# Designing a minibinder against an MbtH-like protein

The target is a bacterial MbtH-like domain-containing protein, and the sequence shown may be just one domain of it. Its binding site spans strands, a helical stretch and neighbouring loops, mixing tryptophans and leucines with polar and charged residues.

Target sequence: MSGFLSDDETYPCRVVVNDEEQYSLWPLDRDVPDGWRDGGFQGPRRDCLAYIDETWVDMRPKSVRTS

Starting binder, 94 residues: PSPHEREAARYRRKLERLARIAETASPEQMVNFAIYFRELVLVAKAKGLLSKKELRKLIEEFVGVVERRASKEFIEGDEDLKETLELLKRIAAQ

The binder meets the target through its first, second and fifth helices. All structures and effects described here come from computational prediction, and none has been measured. Each design is made from, and compared with, the best one so far, called the working design.

1. What does R10Y/R17D do to the starting binder? Predicted binding is about the same, so the start remains the working design. In the first helix, Tyr10 replaces a salt bridge to target Asp53 with a hydrogen bond and packing, while Asp17 still rests against target Met59. Binder Lys14 also loses its bridge to Asp53, suggesting that these charge pairs are replaceable.

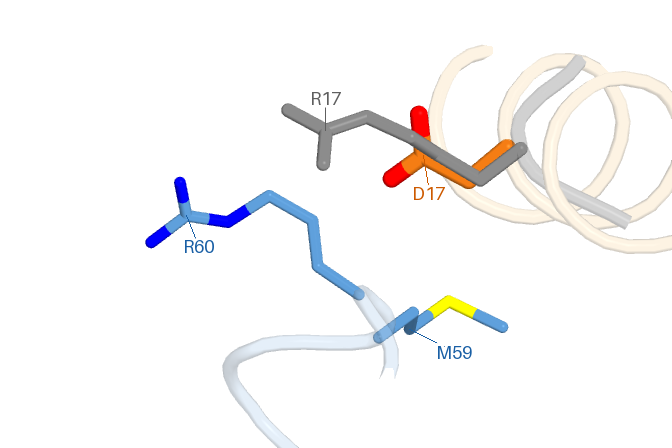
R17D is shown near target Met59 and Arg60, with the old side chain gray, the new one orange and target residues blue. Throughout, dashed lines are the polar contacts of just the one model drawn; the text counts only contacts that most of the models share.

2. How does F33H, in the second helix, fare? It is predicted to bind more tightly and becomes the working design. Histidine keeps phenylalanine's packing against target Gln22 and Trp36 and adds a hydrogen bond to Gln22. A ring with polar nitrogens probably suits this partly polar patch.

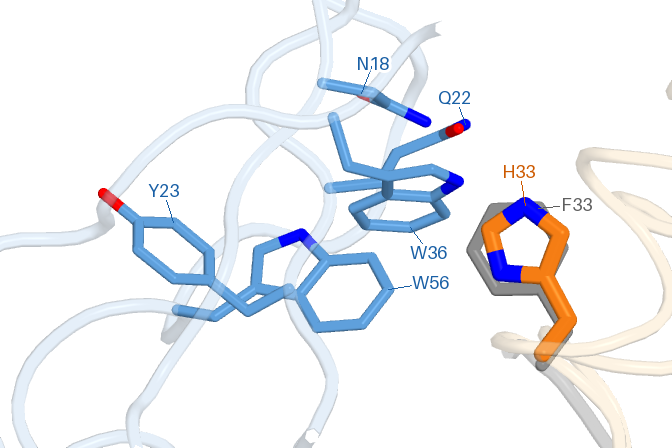
F33H is shown with target Asn18, Gln22, Tyr23, Trp36 and Trp56.

3. What follows from E28R/D80S? Predicted binding hardly moves, and the edits are left out. Binder Arg28 grazes target Asp34 and Trp36, where glutamate had no steady contact. In the fifth helix, Ser80 trades a salt bridge with target Arg30 for faint contacts, so that bridge appears dispensable.

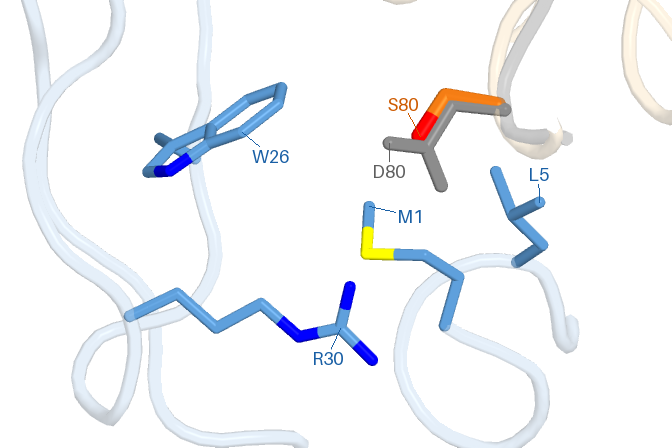
D80S is shown with target Met1, Leu5, Trp26 and Arg30.

4. How does H33Y compare with the working design? It is predicted to bind more weakly, so His33 stays. Tyrosine keeps the contacts with target Gln22 and Trp36 and even adds a hydrogen bond to target Asn18. The contacts do not explain the loss, though histidine's smaller ring may fit better than either tyrosine's or phenylalanine's.

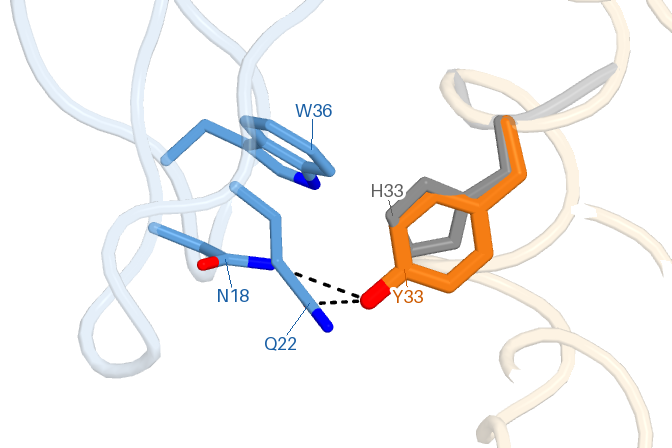
H33Y is shown with target Asn18, Gln22 and Trp36.

5. What happens with N32L/I35A, both in the second helix? The design is predicted to bind more weakly and is set aside. Leu32 keeps asparagine's contacts and adds target Val16 and Pro33, while Ala35 retains target Phe4 but loses Trp26. Binder Arg38 also loses its hydrogen bonds to the target backbone. Reduced nonpolar cover at position 35 may be responsible, but the edits are not separated.

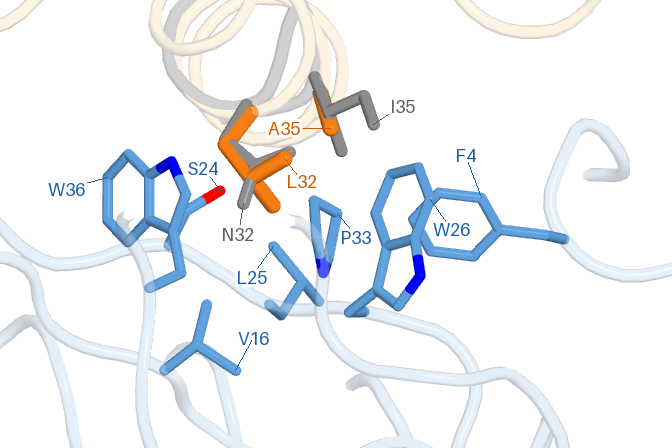
N32L/I35A is shown with target Phe4, Val16, Ser24, Leu25, Trp26, Pro33 and Trp36.

6. What is the effect of R13V/N32V? Predicted binding stays level, and the working design stands. Binder position 13 has no lasting target contact before or after. Val32 packs against target Pro33 instead of Ser24, stays against Trp26 and Trp36, and keeps the backbone hydrogen bond to Ser24, which needs no polar side chain.

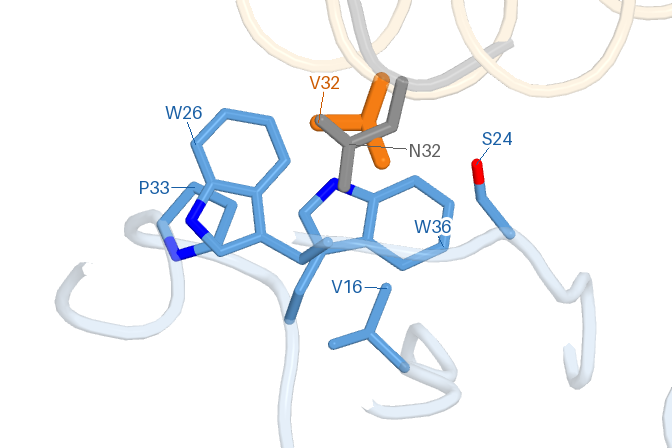
N32V is shown with target Val16, Ser24, Trp26, Pro33 and Trp36.

7. Where does Y36H leave the binder? It is predicted to bind more weakly, so Tyr36 is kept. From the second helix, tyrosine lies against target Ser24, Leu49, Ile52 and Trp56. Histidine retains only Trp56 among these, and its new hydrogen bond to the backbone of target Tyr23 apparently cannot repay the lost hydrophobic packing.

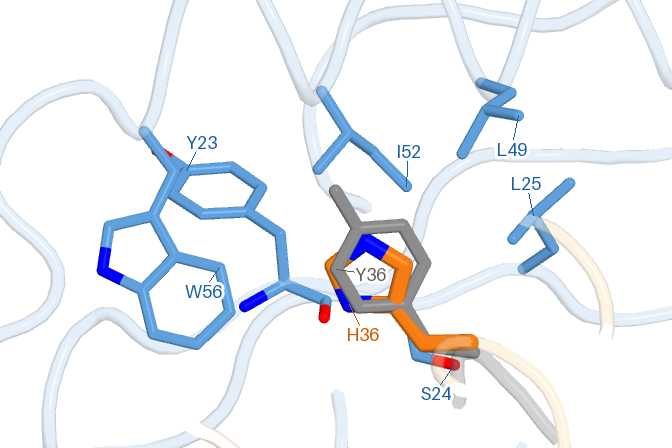
Y36H is shown with target Tyr23, Ser24, Leu25, Leu49, Ile52 and Trp56.

8. What does N32F change? Predicted binding is much the same, and Asn32 stays. Phenylalanine preserves the backbone hydrogen bond to target Ser24 and extends the packing to target Val16 and Pro33, without evident benefit. This tolerance hints that I35A was the costly edit in design 5.

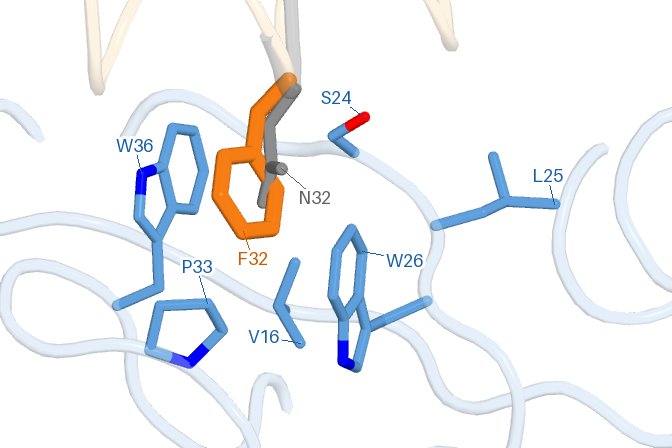
N32F is shown with target Val16, Ser24, Leu25, Trp26, Pro33 and Trp36.

9. How does the binder respond to R38I? It is predicted to bind more weakly, and the edit is dropped. Arg38, in the second helix, hydrogen bonds to the backbone of target Leu5 and Ser6 and leans on Leu5, whereas isoleucine only brushes Leu5. Holding this loop seems to outweigh any repulsion from nearby target Arg45.

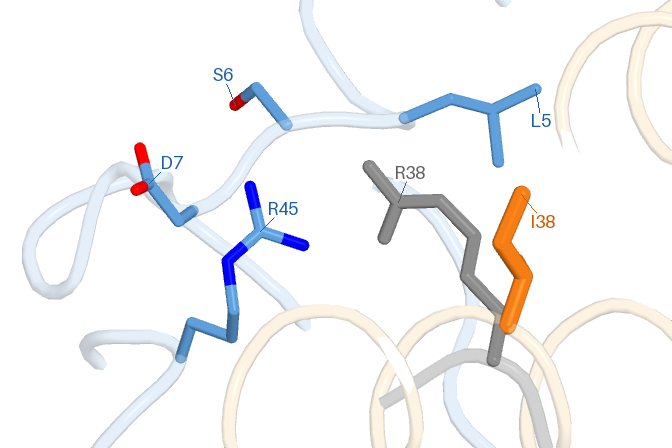
R38I is shown with target Leu5, Ser6, Asp7 and Arg45.

10. What comes of Q29V/Y36H? The design is predicted to bind far more weakly and is discarded. Its placement on the target is too uncertain to assign new contacts. Binder Gln29 had packed against target Trp36 and hydrogen bonded to target Asn18 and the Gly35 backbone, bonds that valine's side chain cannot make. Since Y36H alone costs less, Q29V probably adds to the damage.

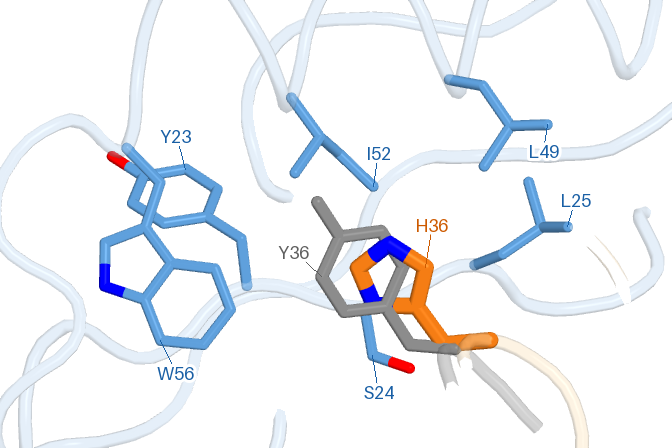
Y36H is shown with target Tyr23, Ser24, Leu25, Leu49, Ile52 and Trp56.

11. What happens with V43I/L87Q? The pair is predicted to bind more tightly, and both edits join the working design. Binder Ile43 only skims target Leu49, as valine did. In the fifth helix, Gln87 hydrogen bonds to the backbone of target Leu5, where leucine had no steady contact. That bond is a plausible cause, although neither edit is tested alone.

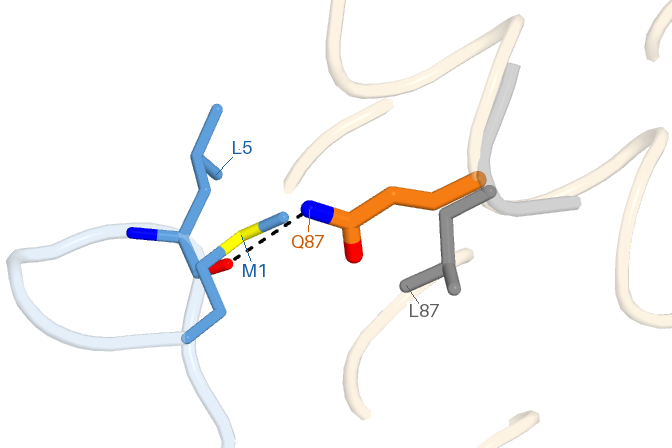
L87Q is shown with target Met1 and Leu5.

12. How does R38Y fare? This design is predicted to bind more weakly, so Arg38 remains. Tyrosine still packs against target Leu5 and bonds to its backbone, but the bond to target Ser6 disappears, as does the one from binder Gln87 to Leu5. Arginine's reach and multiple hydrogen bond donors may explain why it outperforms both tyrosine and isoleucine.

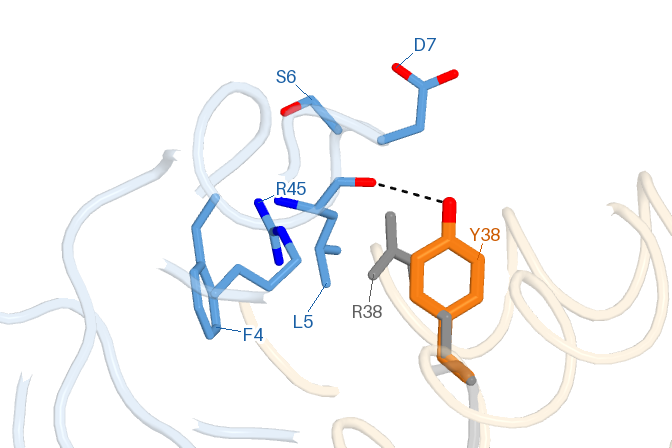
R38Y is shown with target Phe4, Leu5, Ser6, Asp7 and Arg45.

13. What does R17Y/E83L do? It leaves predicted binding essentially unchanged and is not carried forward. Binder Tyr17 adds target Pro61 to arginine's contacts with Met59 and Arg60, and binder Leu83 sits against target Leu5 as glutamate did. Both positions seem to provide packing that needs no charge.

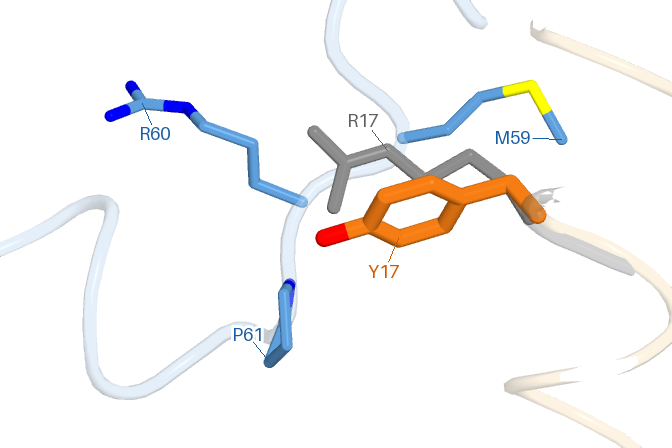
R17Y is shown with target Met59, Arg60 and Pro61.

14. What about R17F? It is predicted to bind about equally well, and Arg17 stays. The ring lies against target Met59 and Arg60 just as arginine does, consistent with a position that accepts acidic, basic and aromatic side chains.

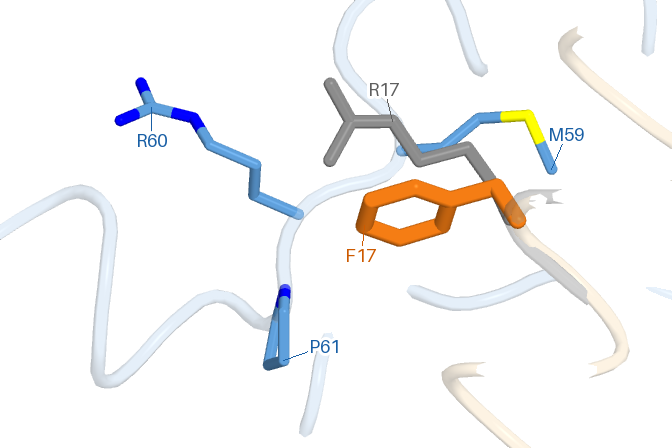
R17F is shown with target Met59, Arg60 and Pro61.

15. How does K14R/D80N compare? Predicted binding is similar, so neither edit is kept. Binder Arg14 stays against target Met59 but swaps the salt bridge with target Asp53 for a hydrogen bond to the Trp56 backbone. Binder Asn80 gives up the bridge to target Arg30 for glancing contacts. Again, neither charge pair looks essential.

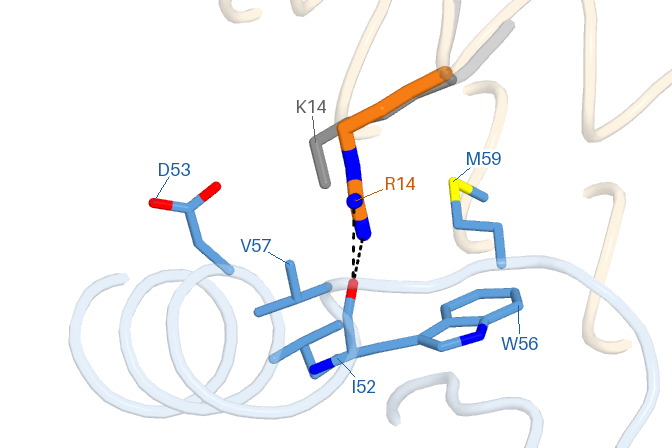
K14R is shown with target Ile52, Asp53, Trp56, Val57 and Met59.

16. What results from I43F? Predicted binding holds steady, and Ile43 is retained. Isoleucine only just reaches target Leu49, and phenylalanine makes no consistent target contact, so this second-helix position probably contributes little directly.

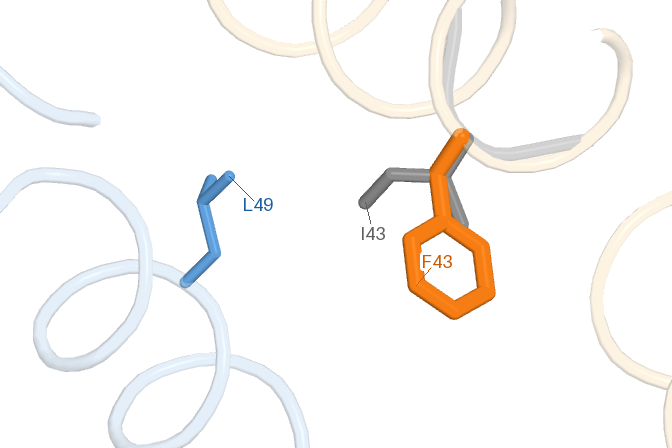
I43F is shown with target Leu49.

17. What is the effect of T84V, in the fifth helix? There is no clear change in predicted binding, and Thr84 stays. Replacing a hydroxyl with a methyl turns a light touch on target Leu5 into packing, apparently too small a gain to matter.

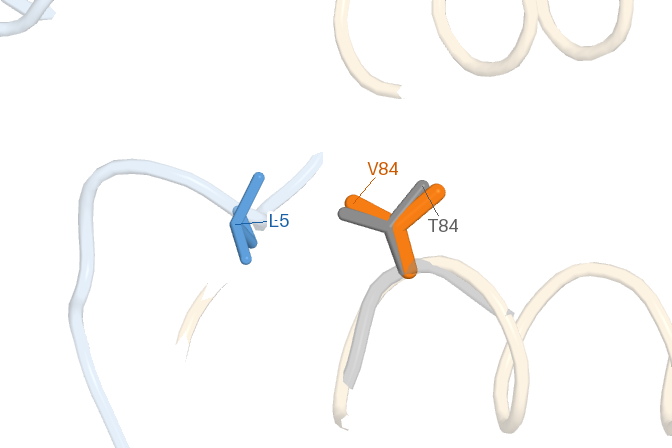
T84V is shown with target Leu5.

18. Where does E39P/D80N lead? The design is predicted to bind far more weakly and is set aside. Binder Glu39 had formed a salt bridge with target Arg45 and packed against Leu25, Arg45 and Leu49, whereas Pro39 meets only target Ser24. Binder Asn80 rests on target Trp26 and hydrogen bonds to Arg30 in place of the salt bridge. The whole binder shifts, losing its salt bridges to target Asp53. Because D80N was tolerated in design 15, the likelier cause is proline, which removes the charge and may distort the second helix.

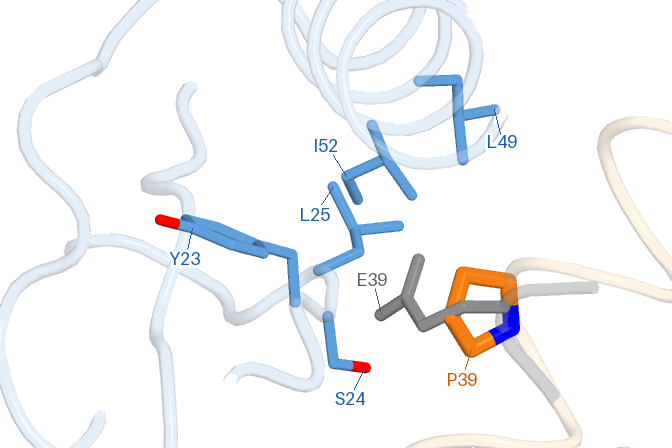
E39P is shown with target Tyr23, Ser24, Leu25, Leu49 and Ile52, with the old binder laid onto the new pose.

19. How does N32P/I35Y fare? It is predicted to bind more weakly, leaving the working design as it is. Binder Pro32 keeps the backbone hydrogen bond to target Ser24 and packs much as valine did there. Binder Tyr35 retains isoleucine's contacts, reaches target Pro27, and hydrogen bonds to target Arg45 and the Phe4 backbone. These contacts do not account for the loss; helix strain from proline or crowding by tyrosine might.

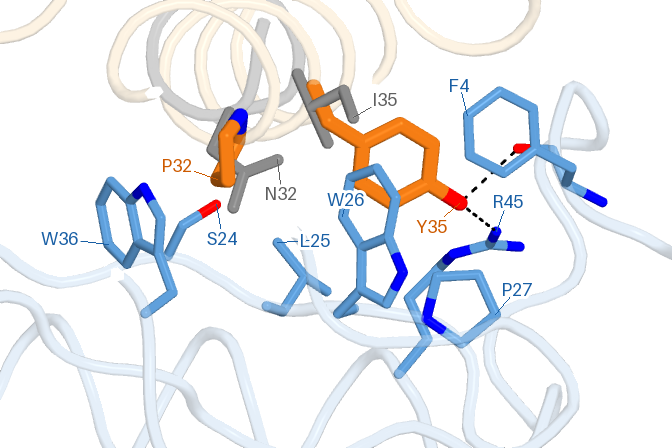
N32P/I35Y is shown with target Phe4, Ser24, Leu25, Trp26, Pro27, Trp36 and Arg45.

The best design overall is design 11, which carries F33H/V43I/L87Q. It is predicted to bind far more tightly than the start, and its interface is modelled with confidence.

Final sequence: PSPHEREAARYRRKLERLARIAETASPEQMVNHAIYFRELVLIAKAKGLLSKKELRKLIEEFVGVVERRASKEFIEGDEDLKETLEQLKRIAAQ

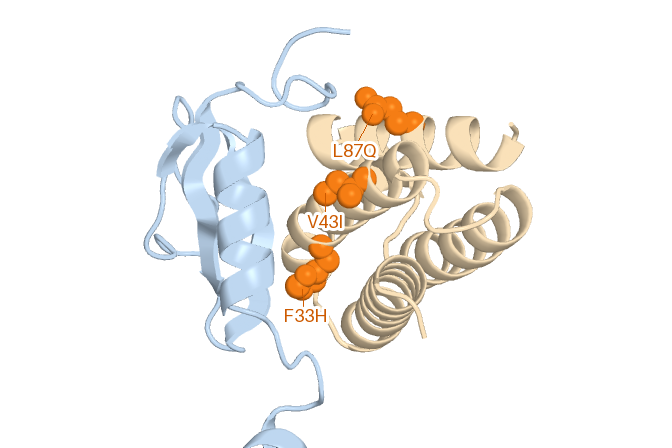
The final complex is shown with the target pale blue, the binder pale orange and the F33H/V43I/L87Q side chains as orange spheres.

The predictions favor a binder whose second helix carries the interface. They prefer a small polar ring, His33, beside target Gln22 and Trp36, and a larger aromatic, Tyr36, against target Leu49, Ile52 and Trp56. The target backbone at Leu5 and Ser6 calls for hydrogen bond donors, supplied by binder Arg38 and probably helped by Gln87. Paired edits suggest, less firmly, keeping the binder's polar Gln29 by target Asn18, its nonpolar Ile35 on target Phe4 and Trp26, and its acidic Glu39 opposite target Arg45.

Binder positions 10, 13, 14, 17, 28, 32, 43, 80, 83 and 84 each accept some substitution with little predicted effect. The changes to avoid are enlarging the ring at 33, shrinking it at 36, replacing arginine at 38 and, probably, putting proline into the second helix. Extra contacts alone do not ensure tighter predicted binding.